The binder covered a patch of loops on a DUF488 domain-containing protein from Enterobacterales, a surface where aromatic side chains sit among charged and polar ones. Every statement about binding here was inferred from structure predictions, with nothing measured in the lab.

Target sequence: MKTSCFSLYKGDGRISIARYAPRNTPAGYRIYNKLAPGSWFNSVSEAKYNELFRNEILAPLDPRRTWDELHAMTGGYEPVLLCWEKPGEFCHRHLVASWFEQELGVTVSEYDPKATPQQALF

Starting binder: SIDARGMSLRQIAELPYDDFMEGLRQYMAAQGQQQQEELSDDEFLGQAIAAMDEEEAALVYNAFMRAAREKRQQ

The binder met this surface with helix 3, helix 4 and the loop between them. Each round modified the parent sequence, meaning the best design up to that point.

## Round 1: E54→P

E54→P was expected to leave affinity about unchanged, and was not kept. In helix 4, the glutamate had rested against target F6 and P22 and formed salt bridges with K10 and R14. Proline retained only the nonpolar contacts, while binder E55 picked up K10, which may have compensated.

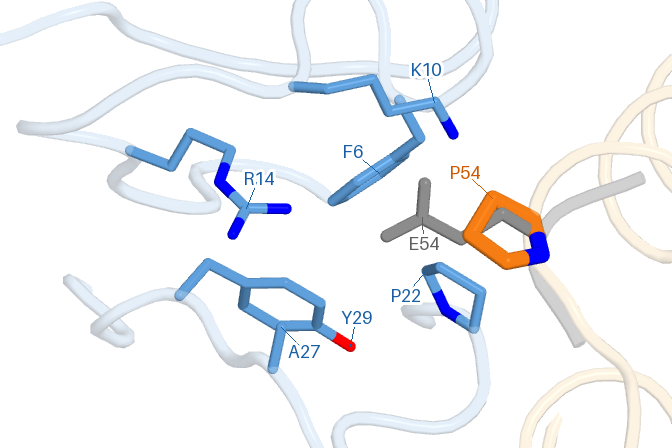
E54→P near target F6, K10, R14 and P22, with the old side chain gray, the new one orange and target residues blue. Only one of the repeated predictions is pictured each time, with dashes for its possible hydrogen bonds; the discussion ignores those that don't recur across predictions.

## Round 2: I49→E/R72→V

I49→E/R72→V gave a large predicted loss. In helix 3, I49 had nestled against target Y20, A21 and W84, while R72 in helix 4 had hydrogen-bonded to the backbone of target N42 and touched S43. The variant could not be placed reliably, and this round could not separate the two mutations.

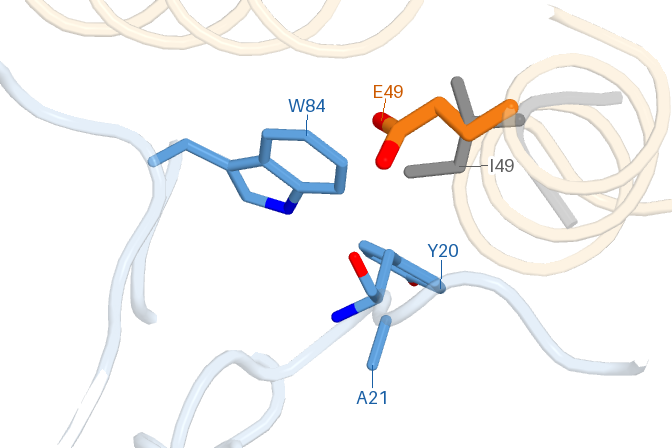
I49→E with target Y20, A21 and W84.

## Round 3: R72→Y

R72→Y was expected to reduce affinity sharply. Tyrosine lost the hydrogen bond to target N42 and only grazed S43. Farther away, binder A50 lost its backbone bond to target R23, and despite some new contacts, the ring seemed to unsettle the wider interface.

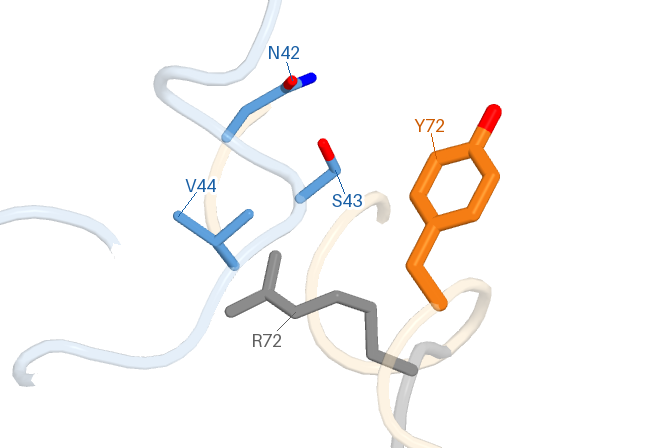
R72→Y with target N42, S43 and V44.

## Round 4: M52→Y

With M52→Y, the design was expected to be a weaker binder. This loop residue bonded to target R23 through its backbone both before and after. However, binder A50 lost its bond to R23, and binder D42 and F64 left target F41, suggesting that the ring shifted the fit.

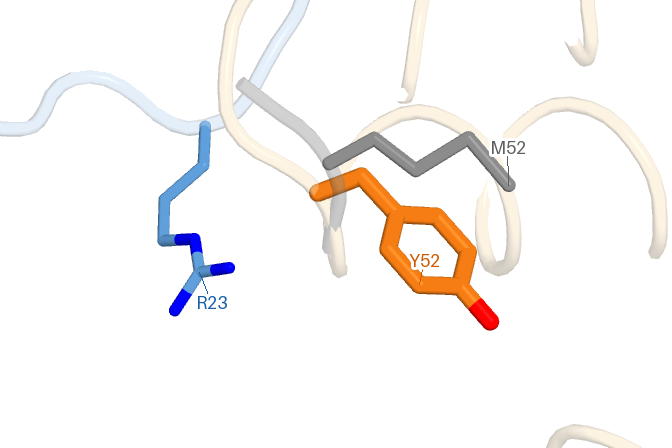
M52→Y beside target R23.

## Round 5: I49→E

I49→E alone produced a large predicted loss, again without a credible binding mode. It was therefore enough for an outcome like round 2's. The isoleucine had lain against target Y20, A21 and W84, a largely nonpolar spot where a carboxylate would probably shed water without finding a charged partner.

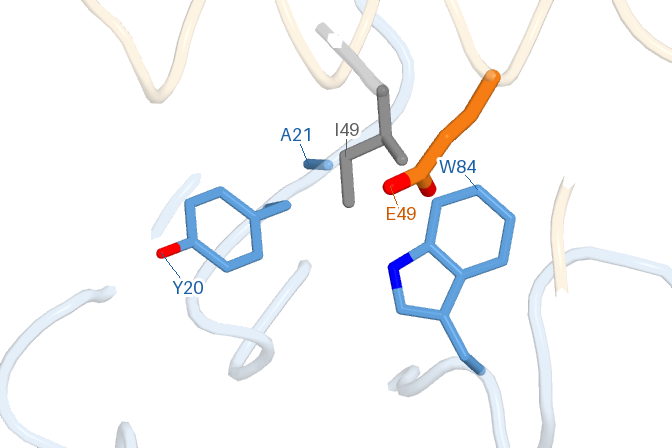
I49→E beside target Y20, A21 and W84.

## Round 6: R72→A

R72→A made little predicted difference, so the parent sequence stayed. Alanine gave up the contacts with target N42 and S43. Meanwhile, binder L45 and Y61 reached target Y20, and Y61 hydrogen-bonded to E85, possibly offsetting that loss.

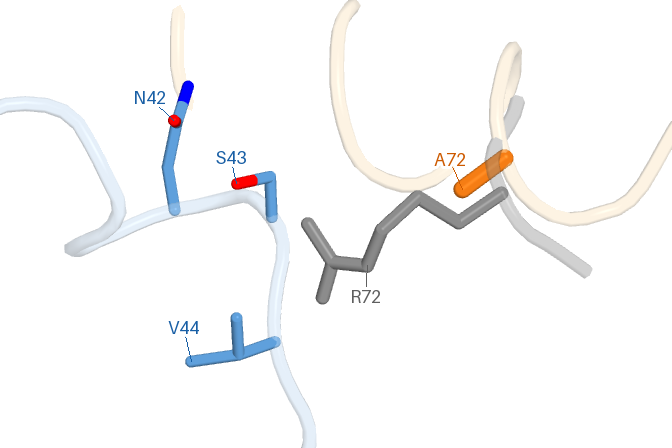
R72→A with target N42, S43 and V44.

## Round 7: E54→V

E54→V was expected to enhance affinity, and became the parent sequence. Valine gave up the salt bridges to target K10 and R14, but held F6 and P22 and added S7. A compact nonpolar group apparently suited this spot, although proline's neutral result showed that nonpolar character alone was not enough.

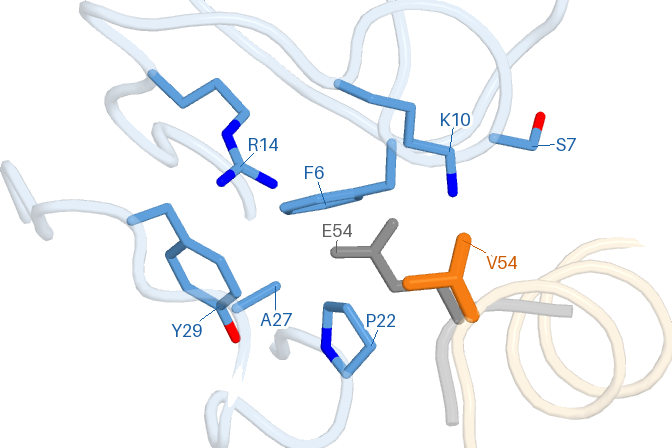
E54→V among target F6, S7, K10, R14 and P22.

## Round 8: G46→Q

G46→Q brought a predicted gain and was carried forward. Glycine in helix 3 had hardly reached target Y20, whereas glutamine lay against it. Binder L45 and Y61 also met Y20, and A50 added a backbone bond to target A21, though I49 left A21 and W84. Better coverage of Y20 was a plausible cause, perhaps helped by glutamine's greater preference for helices.

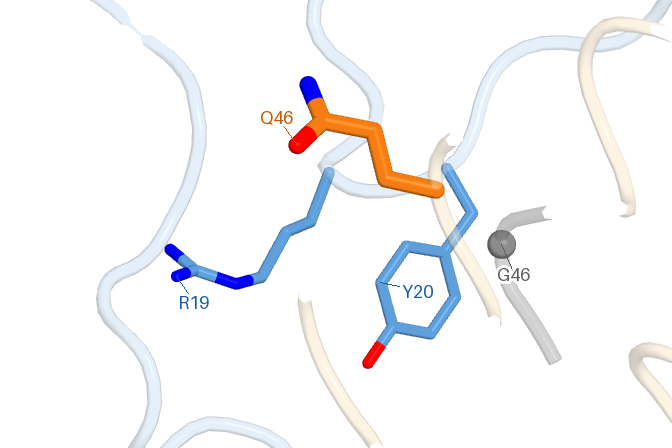
G46→Q with target R19 and Y20.

## Round 9: A51→V

The A51→V variant was expected to be a much weaker binder. Its backbone bond to target R23 survived, but binder D42 lost its salt bridge to target R19 and its hold on Y20, bonding to N42 instead. A branched side chain at the end of helix 3 may have repositioned the helix.

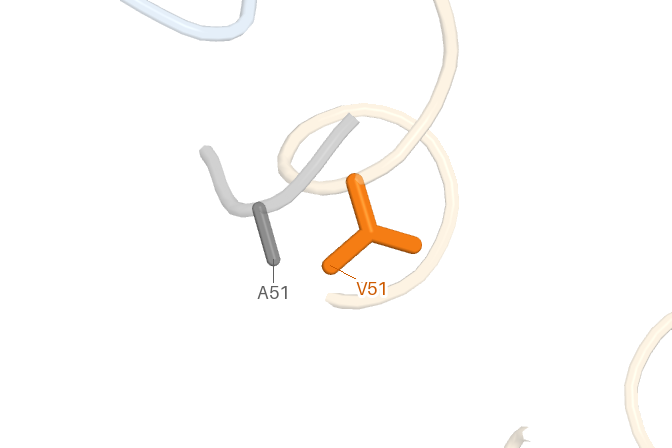
A51→V, with no target residue near enough to be drawn.

## Round 10: Y61→T

Y61→T was expected to reduce affinity. From helix 4, the tyrosine had touched target Y20, F41, W84 and E85, and hydrogen-bonded to E85. Threonine reached only W84. Although it also carries a hydroxyl, it was presumably too short to span this aromatic cluster.

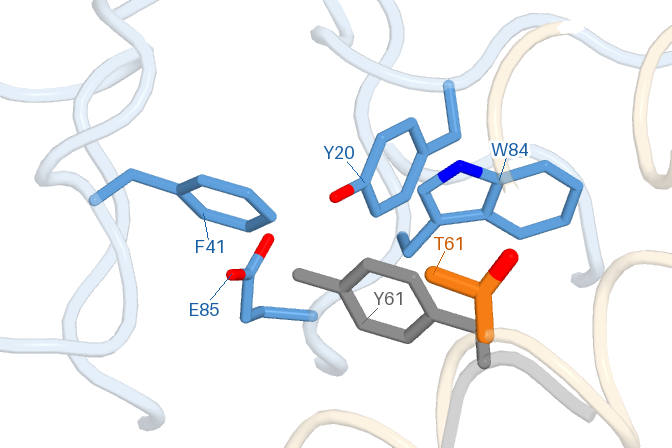
Y61→T with target Y20, F41, W84 and E85.

## Round 11: L45→Y

A large predicted loss followed L45→Y. The leucine in helix 3 had leaned against target Y20, and the variant had no dependable position on the target. A rigid ring may have been too bulky there, though no contacts were available to confirm it.

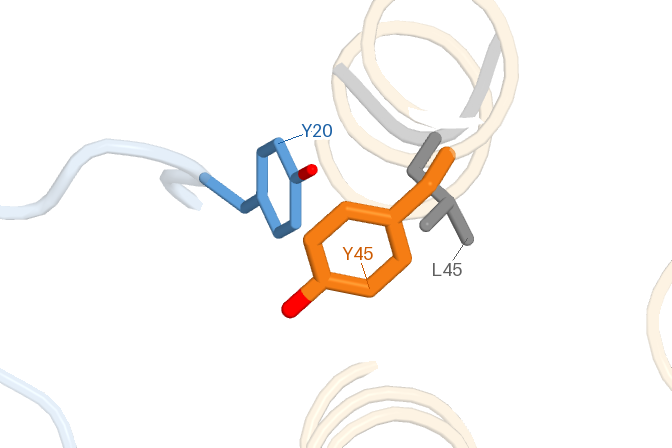
L45→Y beside target Y20, with the variant laid onto the earlier design's pose.

## Round 12: I49→E/F64→W

I49→E/F64→W was expected to reduce affinity severely. In the parent sequence, I49 touched target Y20, and F64 in helix 4 touched Y20 and N42. No convincing complex emerged. Since I49→E had done the same alone in an earlier background, the tryptophan's effect remained unknown.

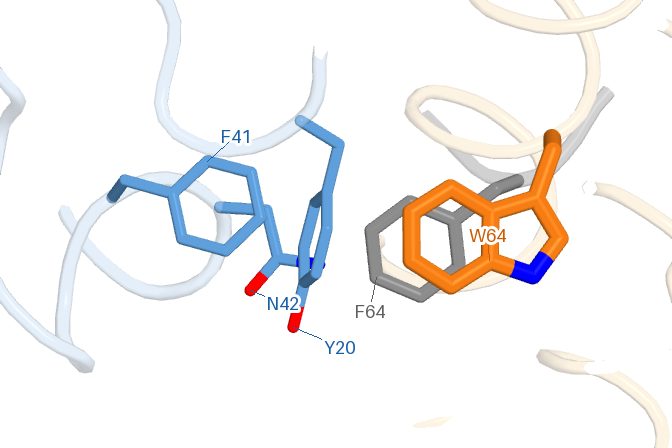
F64→W with target Y20, F41 and N42.

## Round 13: R72→A

On the current parent sequence, R72→A gave a predicted loss. Alanine again dropped the hydrogen bond to target N42 and the contact with S43. The contacts that binder L45 and Y61 had gained in round 6 were already present, so perhaps nothing was left to compensate.

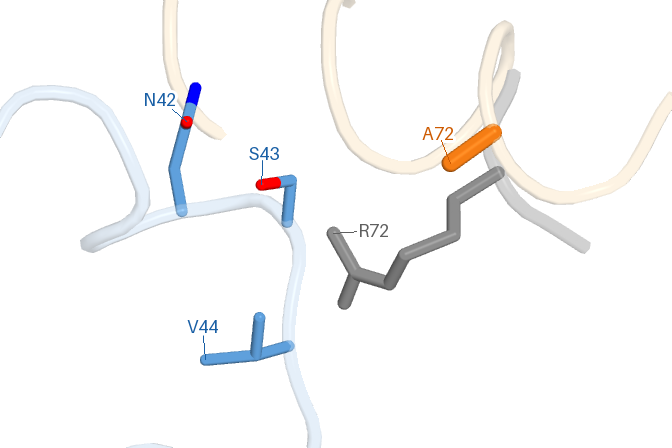
R72→A beside target N42, S43 and V44.

## Round 14: L45→Q

L45→Q was expected to make a far weaker binder. Glutamine still touched target Y20 and even hydrogen-bonded to it, but binder A50 lost its backbone bond to target A21, and F64 left N42. The extra hydrogen bond apparently could not replace leucine's nonpolar surface.

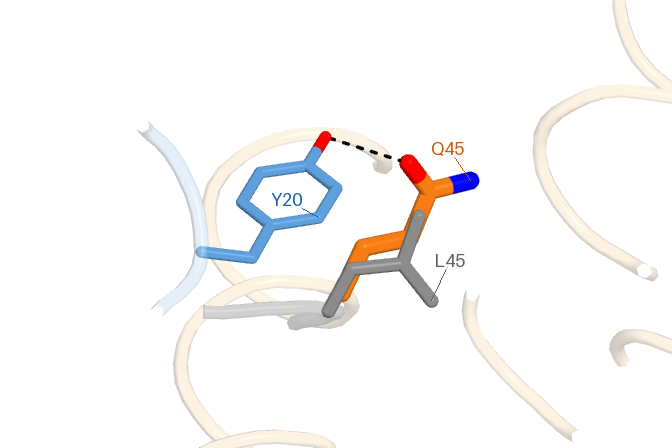
L45→Q beside target Y20.

## Round 15: L45→I

L45→I led to a predicted loss, milder than glutamine's. Contact with target Y20 persisted, but the backbone bond between binder A50 and target A21 disappeared again. Isoleucine is leucine's isomer and branches closer to the backbone, so shape seemed to matter as well as hydrophobicity.

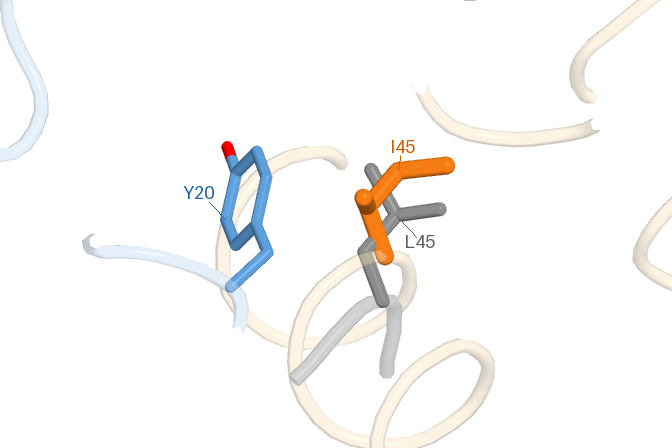
L45→I beside target Y20.

## Round 16: L45→M/A57→G

L45→M/A57→G was expected to enhance affinity, and became the parent sequence. Methionine preserved the contact with target Y20. In helix 4, A57 had touched target P22 and W84, whereas glycine only brushed W84, and binder V54 also left P22. These thinner contacts did not explain the result, and neither mutation could be credited alone.

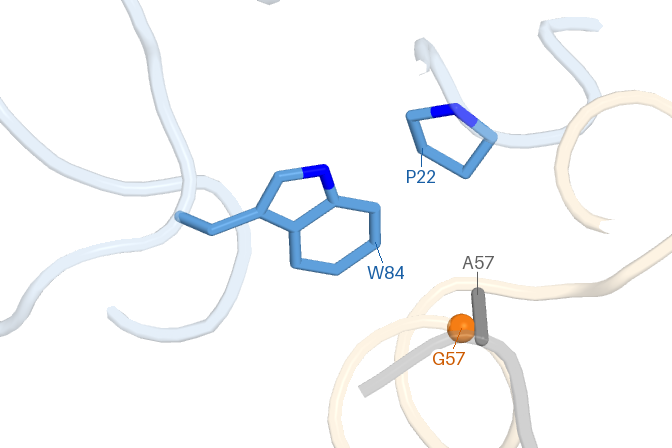
A57→G with target P22 and W84.

## Round 17: Q11→E

Q11→E left predicted affinity essentially where it was, and was not adopted. Neither side chain at this helix 1 position made lasting contact with the target, so the added charge probably had little to act on.

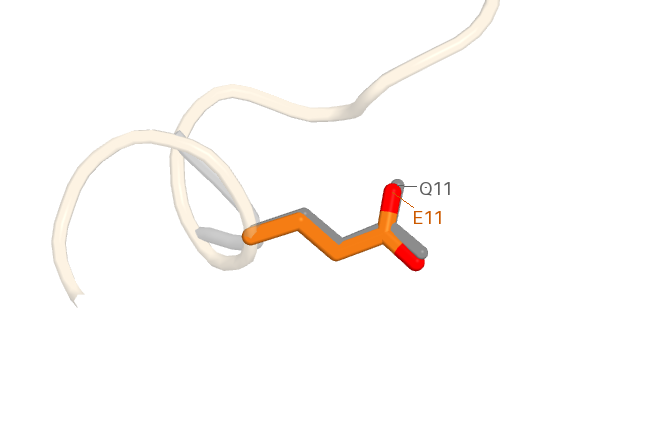
Q11→E, with no target residue close enough to be shown.

## What the target wants

The best design came from round 16 and carried L45→M/G46→Q/E54→V/A57→G. It was expected to be a much stronger binder than the start, and its interface was modelled with confidence.

Final binder: SIDARGMSLRQIAELPYDDFMEGLRQYMAAQGQQQQEELSDDEFMQQAIAAMDVEEGALVYNAFMRAAREKRQQ

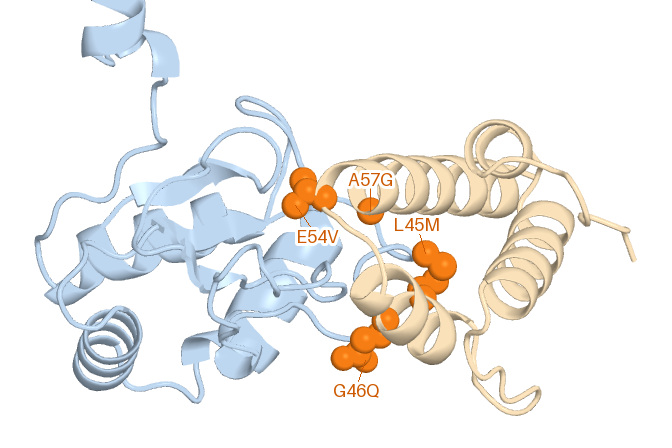
The final complex, with the target pale blue, the binder pale orange and side chains that differ from the start as orange spheres.

The predictions favored surrounding target Y20, which was touched by binder D42, M45, Q46, I49, Y61 and F64. They preferred leucine or methionine at 45 (the latter tested only with G57), glutamine over glycine at 46, and nonpolar isoleucine over glutamate at 49. Valine suited position 54, beside target F6. At 61 they favored a tyrosine long enough to join target Y20, F41 and W84 while bonding to E85.

Polar contacts framed this center. Binder D42, never varied, paired with target R19, and R72 bonded to the backbone of target N42. The backbone of binder residues 50 to 52 held target A21 and R23, and the original alanine at 51 and methionine at 52 were favored there.

The predictions argued against charge at 49, a polar, aromatic or β-branched residue at 45, added bulk at 51 or 52, and a short side chain at 61. At 72, they disfavored tyrosine, and also alanine once the rest of the interface had improved.